# Shaping an antibody interface against UPF0122 protein KQ78_00740

The target, UPF0122 protein KQ78_00740 from Candidatus Izimaplasma: MDILEKALGIIELYDLYQALLTDKQKEYFESYYFDNFSITEISENMNVSRNAIHDQLKKTVNKLNDFEEKLNLKRLGKERKNIINKLIDVSKDEEVIGLLTELKKVE

The starting antibody Fv: VH: EVKLDETGGGLVQPGRPMKLSCVASGFEEGISSINWVRQSPEKGLEWVAQIFIFLFSSETYYSDSVKGRFTISRDDSKSSVYLQMNNLRAEDMGIYYCTSREDDLYYWGQGTLVTVSA VL: DVVMTQTPLSLPVSLGDQASISCRSSQSLLDSDGNTYLHWYLQKPGQSPKLLIYKVSNRASGVPDRFSGSGSGTDFTLKISRVEAEDLGVYFCSQDFSDTVTFGGGTKLEIK

Structure prediction before any mutation:
């Protein structure tokens, strides 16, 4: 339960910060989390030890957490979405609601 | 700081089971790797089993000498990893350590003695 | 499995001497990430092994600079520039490059 929330949170951080990762870091992360390869399958496919893959996955997660600690894109984005939703809820102007809906998509 | 405490060792007759526990503290992440390593005068340090712990899954691996007899498992609510040892043999005798790798740092528990005697 | 061969098995020294321990692996421990997965441990009597050196030459926290590691590929050396009483015990090399972690047979550093 708590572990599942952390896993989903890390995937969200990946979506926000993947451009700041190396190509190899992205390849290992996507193979494990998106393509559902086991660490053994990744090891065989890339001819790299299981320990090295696990180390890279751990380093990548640590880097994503560090990016969020310093940049706060997830936290600030959540706060902005909450404010936008409140504005939509109280607005009666269809043009304003439309603009707020478009603004929410940019984030 | 990571700390590892093994318990559950003792005297056991050949063919009988025994369960070792490793309580791990100081882990902040959901991704870790825990190994069981045993030490005997005859074979020195010998890797036994490994669990890779991922955010919502785990993968286990065993040395050929224990495959099919030993099972490694986890209980996150107790911050614990277990080694269930079935059909123990004389060659399984030794000091069992749980070890962990965190950011190029390797931590070892104090060890628990397993004696297999008829 | 990757075989780790340590020499010597026993290394008698006087306090203040230099000491050198060799470890050889049956295959290269250099990974595609540029790291070499060779580590050194010290096991003092009655204690569990403790990490001294990781990835060939990096000292673990709290390890004095009289300990140094070197080597590449399959041949590795641990050196102690001035042996102190607290350095006595059994030294192990290990590798976790392969999927099966393996250890050297140990080198006992002891007083002459």
């Amino acid at each position: 339960m708590d572990i599942l929330e952390k896993a989903l949170g890390i995937i969200e951080l990946y979506d926000l910060y993947q451009a700041l990762l190396t190509d190899k870091q992205k390849e290992y992360f996507e193979s494990y989390y998106f393509d559902n390869f086991s660490i053994t399958e990744i090891s065989e496919n890339m001819n790299v030890s299981r320990n090295a893959i696990h180390d890279q996955l751990k380093k990548t997660v640590n880097k994503l957490n560090d990016f969020e600690e310093k940049l706060n894109l997830k936290r600030l984005g959540k706060e902005r979405k909450n404010i936008i939703n409140k504005l939509i809820d109280v607005s009666k102007d269809e043009e304003v609601i439309g603009l707020l809906t478009e603004l929410k998509k940019v984030e | 700081e990571v700390k590892l405490d093994e318990t559950g060792g003792g005297l056991v007759q050949p063919g009988r089971p025994m369960k070792l526990s490793c309580v791990a503290s100081g882990f902040e992440e959901g991704i870790s790797s825990i190994n069981w390593v045993r030490q005997s005068p005859e074979k020195g340090l010998e890797w036994v089993a490994q669990i890779f712990i991922f955010l919502f899954s785990s993968e286990t691996y065993y040395s050929d000498s224990v495959k099919g007899r030993f099972t490694i498992s986890r209980d996150d609510s107790k911050s614990s990893v277990y080694l269930q040892m079935n059909n123990l043999r004389a060659e399984d005798m030794g000091i069992y350590y749980c070890t962990s790798r965190e950011d190029d740092l390797y931590y070892w528990g104090q060890g628990t003695l397993v004696t297999v005697s008829a | 499995d990757v075989v780790m061969t340590q020499t010597p098995l026993s290394l008698p020294v006087s306090l203040g001497d230099q000491a050198s321990i060799s470890c050889r692996s049956s295959q290269s421990l250099l990974d595609s990430d540029g790291n070499t997965y060779l580590h050194w441990y010290l096991q003092k009597p009655g204690q569990s092994p403790k990490l001294l050196i990781y990835k060939v030459s990096n000292r673990a926290s709290g390890v004095p600079d009289r300990f140094s590691g070197s080597g590449s590929g399959t041949d590795f050396t641990l050196k102690i520039s001035r042996v102190e009483a607290e350095d006595l015990g059994v030294y192990f090399c290990s590798q976790d490059f392969s999927d099966t972690v393996t250890f050297g047979g140990g080198t006992k550093l002891e007083i002459k």

The site is mostly helical, with a hydrophobic face around A7, Y32, Y33 and I39 and a polar stretch from S49 to K58. Binder residues are marked HC (heavy chain) or LC (light chain), and unmarked residues are the target's. Numbering is sequential along each chain.

None of these binders has been made or assayed, so all structures and outcomes are predictions. Each round changes the best design so far, the incumbent, and is compared with it.

## The light-chain loops and their neighbours

Q: What does LC S32->T + LC S98->A do?

A: Predicted binding is unchanged, and the incumbent stays. LC T32 trades a faint contact with V48 for a hydrogen bond to the N47 backbone, while LC A98 loses a marginal touch on N51.

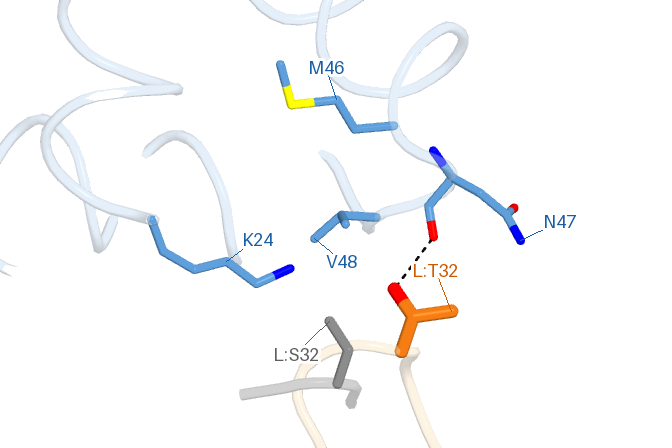
LC S32->T beside M46, N47 and V48, with the old side chain gray, the new one orange and target residues blue. The close-ups each come from a single predicted structure, whose polar contacts are dashed; the description keeps to bonds found in a majority of the models.

Q: How does LC Y37->P + LC S98->G fare?

A: It ranks higher and becomes the incumbent. Neither new residue steadily touches the target, but LC S32 gains hydrogen bonds to the M46 and N47 backbone, and LC D33 forms a salt bridge with K24. Repulsion between LC K55 and K59 also disappears. Proline and glycine may let the loops settle differently, though their effects cannot be separated.

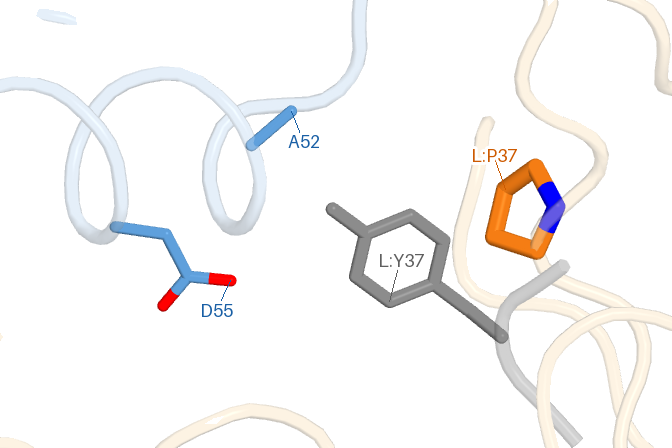
LC Y37->P beside A52 and D55.

Q: What follows from HC D104->E + LC D31->S?

A: The modelled interaction gets weaker, and both changes are dropped. HC E104 escapes the like charge of D55, but LC S31 only grazes V48, and LC D33 loses its bonds to K24 and Y28. Disturbing CDR-L1 may outweigh the relief.

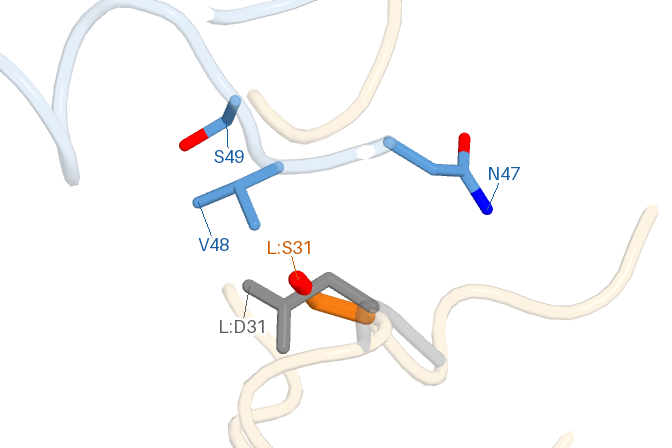
LC D31->S beside N47, V48 and S49.

Q: Where does HC F52->N + HC E59->T + LC D33->E land?

A: It ranks lower. In CDR-H2, polar HC N52 keeps H54 but lets go of I39, R50 and N51. The shorter HC T59 loses its hydrogen bonds to Y32 and the I39 backbone. LC E33 holds Y28 but misses K24 here. Any of these could contribute.

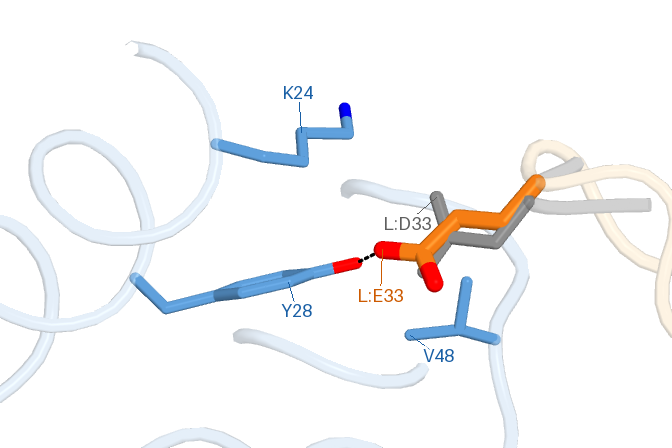
LC D33->E beside K24, Y28 and V48.

Q: What happens with LC F97->N alone?

A: Predicted binding is reduced. The CDR-L3 ring lay against N47, V48 and S49, whereas asparagine just brushes S49. HC Q50 also loses its hydrogen bond to N51, so a polar residue here may unsettle contacts beyond its own.

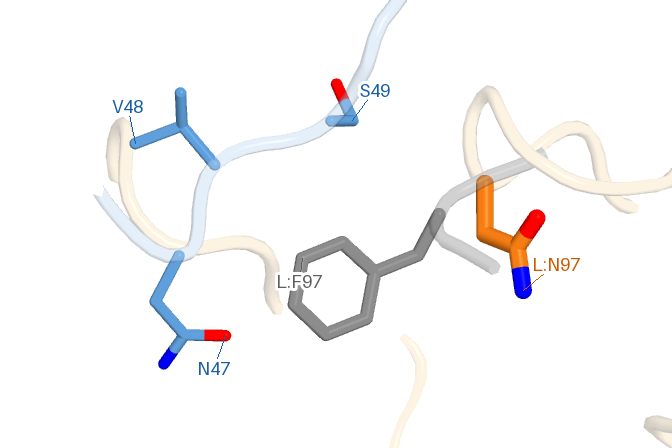
LC F97->N beside N47, V48 and S49.

Q: Does HC S57->A + HC R101->L make a difference?

A: It ranks about level, so the incumbent remains. HC A57 gives up a hydrogen bond to Y32, and HC L101 keeps contact with N51 but loses the D55 salt bridge. Both bonds appear dispensable, although a new one between HC E29 and N62 may compensate.

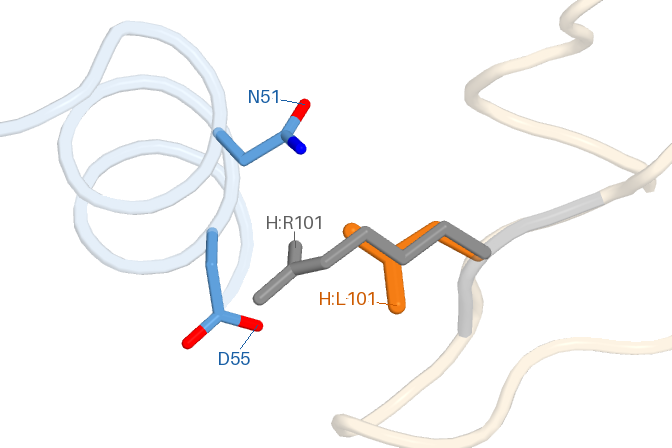
HC R101->L beside N51 and D55.

Q: And LC D33->Y by itself?

A: The modelled interaction weakens. Tyrosine still hydrogen-bonds to Y28 and rests against K24, Y28 and V48, but it cannot form the salt bridge. Next to this lysine, charge seems more useful than bulk.

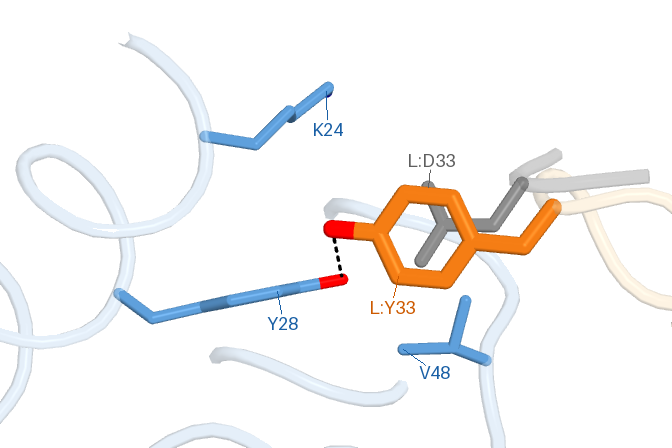
LC D33->Y beside K24, Y28 and V48.

## The heavy-chain loops around H54

Q: What comes of HC F54->S + HC E59->K + LC D31->I?

A: It ranks far lower, and the model cannot place the antibody with confidence. In the incumbent, HC F54 nestles among Y32, I39, H54 and L57, HC E59 accepts hydrogen bonds from Y32 and the I39 backbone, and LC D31 meets V48. Serine cannot fill the ring's space and lysine cannot accept those bonds, but these are only plausible causes.

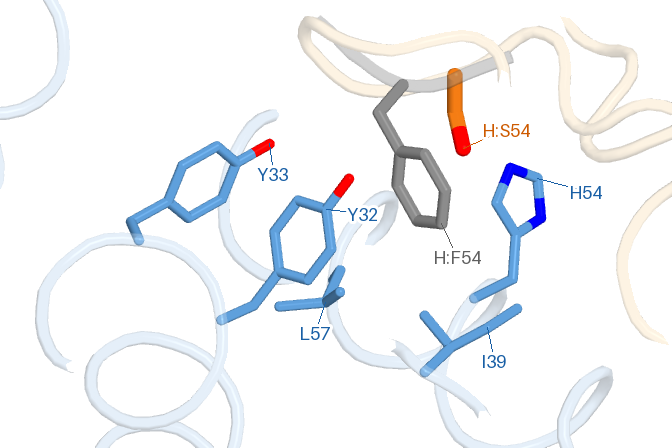
HC F54->S, laid onto the earlier design's pose, beside Y32, I39, H54 and L57.

Q: How does HC S33->H compare?

A: Predicted binding holds steady, and the change is not kept. Serine in this CDR-H1 position scarcely reaches H54, and histidine only skims N51 and H54. The extra size brings no firm contact.

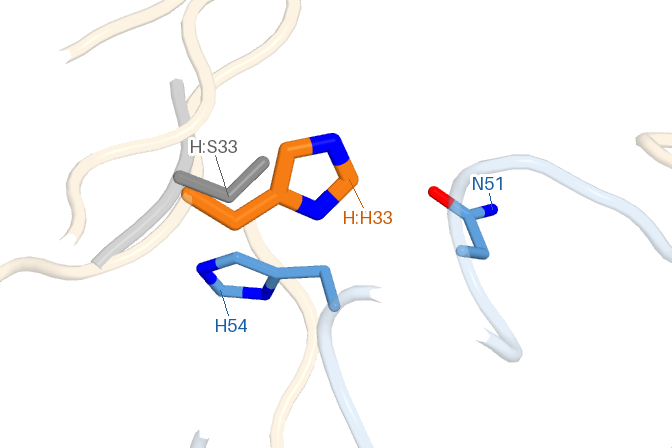
HC S33->H beside N51 and H54.

Q: What about HC F52->L?

A: Predicted binding is improved, making this the incumbent. Leucine keeps I39 and H54 while releasing R50 and N51. HC Q50 now hydrogen-bonds to R50, and HC F54 reaches Y33. A smaller side chain that remains hydrophobic, unlike the earlier asparagine, may give its neighbours room to fit.

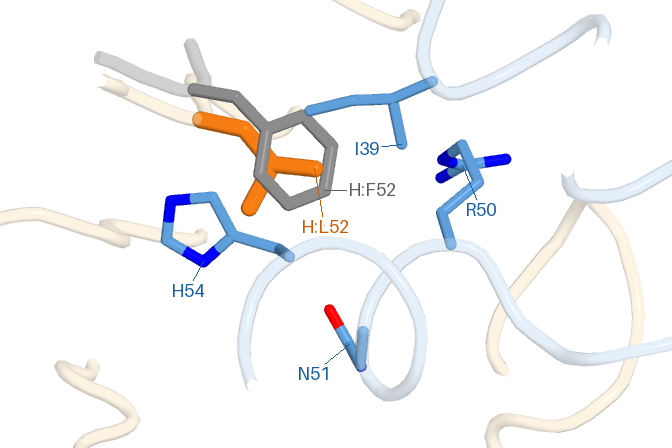
HC F52->L beside I39, R50, N51 and H54.

## CDR-L3 and the surrounding loops

Q: How does HC F56->A + LC F97->V + LC D99->E turn out?

A: It is inferior by the score. HC A56 touches I3 where the ring touched K6, LC V97 withdraws from N47 and V48, and LC E99 keeps the backbone hydrogen bond to R50. HC F54 also loses Y32 and Y33, which may matter, though no single change can be blamed.

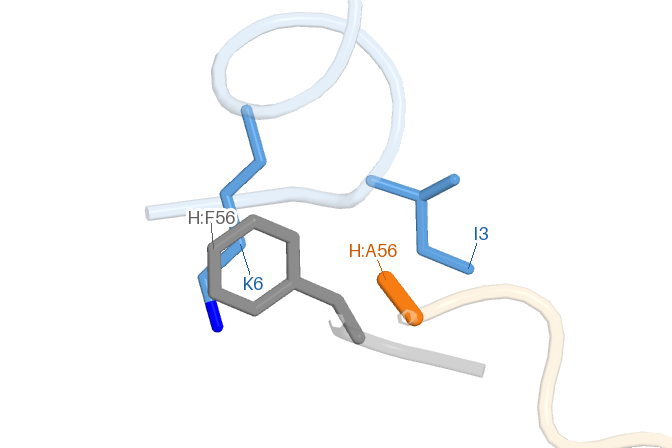
HC F56->A beside I3 and K6.

Q: What is the effect of HC E102->Q + LC D99->N?

A: The modelled interaction is much the same, and the incumbent stays. HC Q102 forfeits the K58 salt bridge. LC N99 removes a negative charge near E44 and still binds R50 through its backbone. Loss and relief may cancel, or both may be minor.

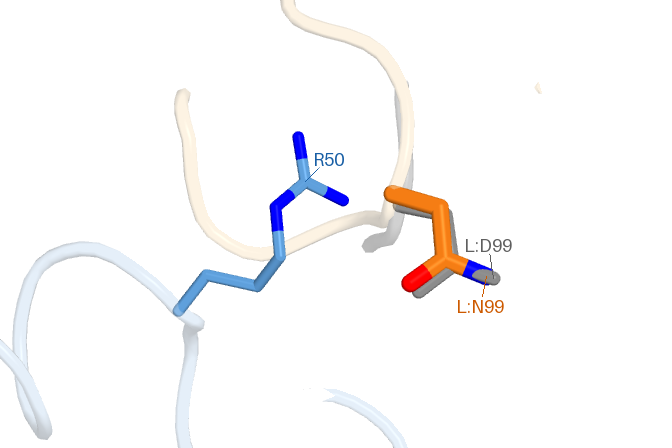
LC D99->N beside R50.

Q: Where does HC D103->F + LC S32->A rank?

A: About level, so neither is kept. In CDR-H3, HC F103 replaces repulsion from D55 with packing against D55, K58 and K59. LC A32 loses serine's side-chain hydrogen bonds but retains the backbone link to N47. This may be another even trade.

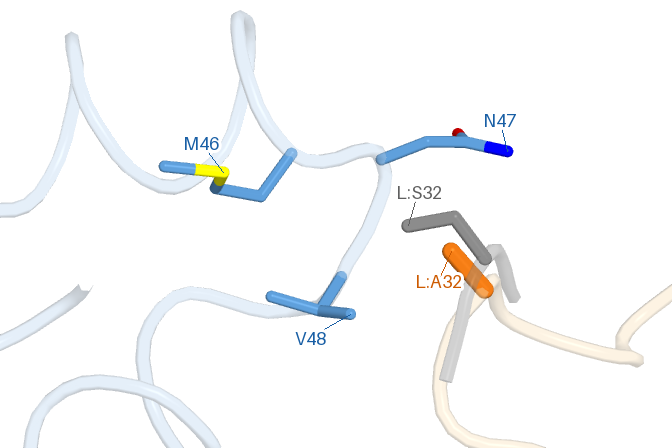
LC S32->A beside M46, N47 and V48.

Q: What does LC D31->W + LC G98->D + LC D99->Y bring?

A: Predicted binding is greatly reduced. LC W31 spreads over N47, V48 and S49, LC Y99 leans on R50, and LC D98 finds no steady partner. Meanwhile LC D33 loses K24 and Y28, as in the round with LC D31->S. The added bulk may displace more useful contacts.

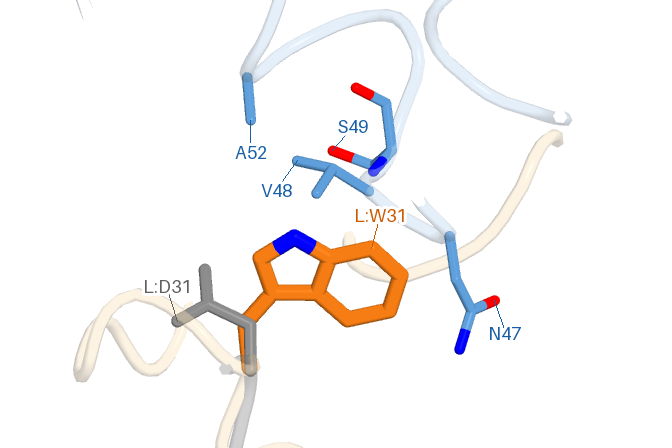
LC D31->W beside N47, V48 and S49, with the old binder laid onto the new pose.

## CDR-H1, CDR-L1 and the tip of CDR-H2

Q: What results from HC S33->N + LC D33->E + LC F97->V?

A: The modelled interaction gets stronger, and this becomes the incumbent. HC N33 hydrogen-bonds to N51. LC E33 holds both K24 and Y28 and adds contact with A52, while LC V97 only grazes S49. HC L55 also gains I3 and Y32. The changes share the credit, and since both LC changes appeared in lower-ranked designs, context seems to matter.

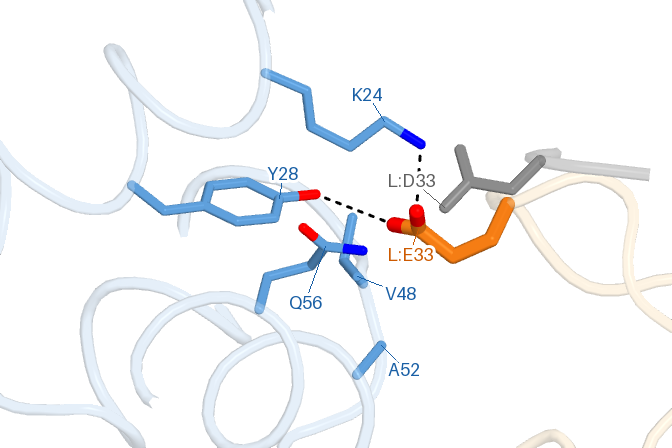
LC D33->E beside K24, Y28 and A52, with the old binder laid onto the new pose.

Q: How does HC L55->Y + HC Y106->D do?

A: Predicted binding is unchanged, and the incumbent holds. HC Y55 keeps I3 but exchanges A7, Y32 and Y33 for K6, while HC D106 loses a faint touch on N51. A new salt bridge from HC D103 to K59 may help offset the losses.

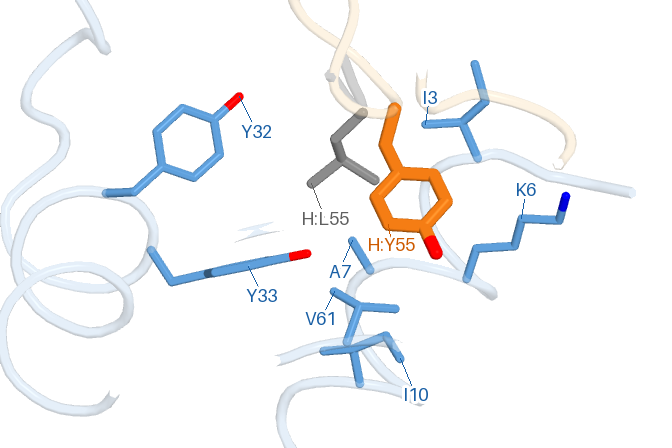
HC L55->Y beside I3, K6, A7, Y32 and Y33.

Q: What happens with HC I53->P + HC F54->I?

A: It ranks far lower. The backbone hydrogen bond from HC I53 to H54 disappears, consistent with proline's lack of an amide hydrogen. HC I54 touches only I3, abandoning Y32, Y33, L57 and K58. Either change could have dislodged the loop.

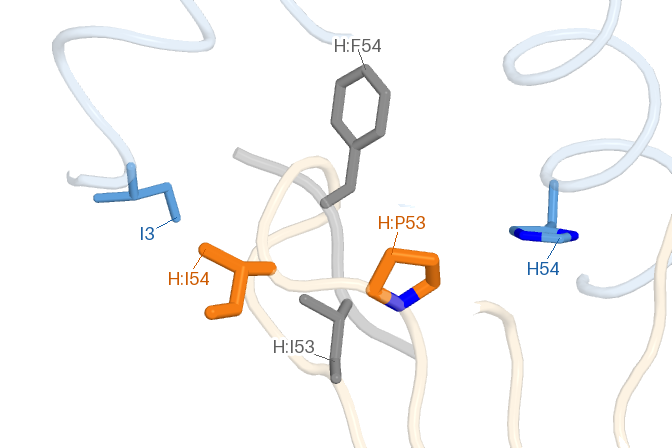
HC I53->P + HC F54->I beside I3 and H54, with the old binder laid onto the new pose.

## The interface as a whole

The best design carries HC S33->N + HC F52->L + LC D33->E + LC Y37->P + LC F97->V + LC S98->G. It ranks far above the start, with a moderately confident predicted interface.

Its sequence: VH: EVKLDETGGGLVQPGRPMKLSCVASGFEEGISNINWVRQSPEKGLEWVAQILIFLFSSETYYSDSVKGRFTISRDDSKSSVYLQMNNLRAEDMGIYYCTSREDDLYYWGQGTLVTVSA VL: DVVMTQTPLSLPVSLGDQASISCRSSQSLLDSEGNTPLHWYLQKPGQSPKLLIYKVSNRASGVPDRFSGSGSGTDFTLKISRVEAEDLGVYFCSQDVGDTVTFGGGTKLEIK

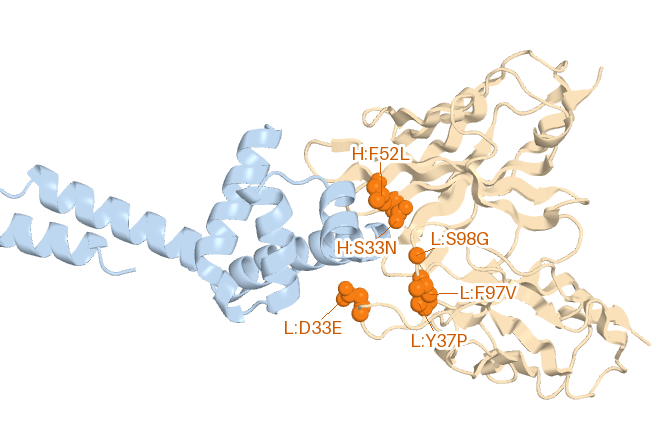
The whole final complex, with the target pale blue, the binder pale orange and side chains that differ from the start as orange spheres.

The predictions favor a hydrophobic CDR-H2: leucine at HC 52 against H54, phenylalanine at HC 54 among Y32, Y33 and L57, and HC L55 and HC F56 over I3 and A7. Both designs that replaced HC F54 rank far lower, though each carried other changes.

Around that core, they favor well-placed polar groups: an acid at LC 33 for K24 and Y28, HC E59 for the I39 and T40 backbone, and HC N33 and HC Q50 for N51. LC 99 holds R50 through its backbone with every side chain tried. The CDR-H3 salt bridges to D55 and K58 appear more negotiable.

They disfavor tyrosine at LC 33 and asparagine at LC 97. On the weaker evidence of combined changes, they also argue against proline at HC 53, a polar residue at HC 52, and replacing HC E59 or LC D31.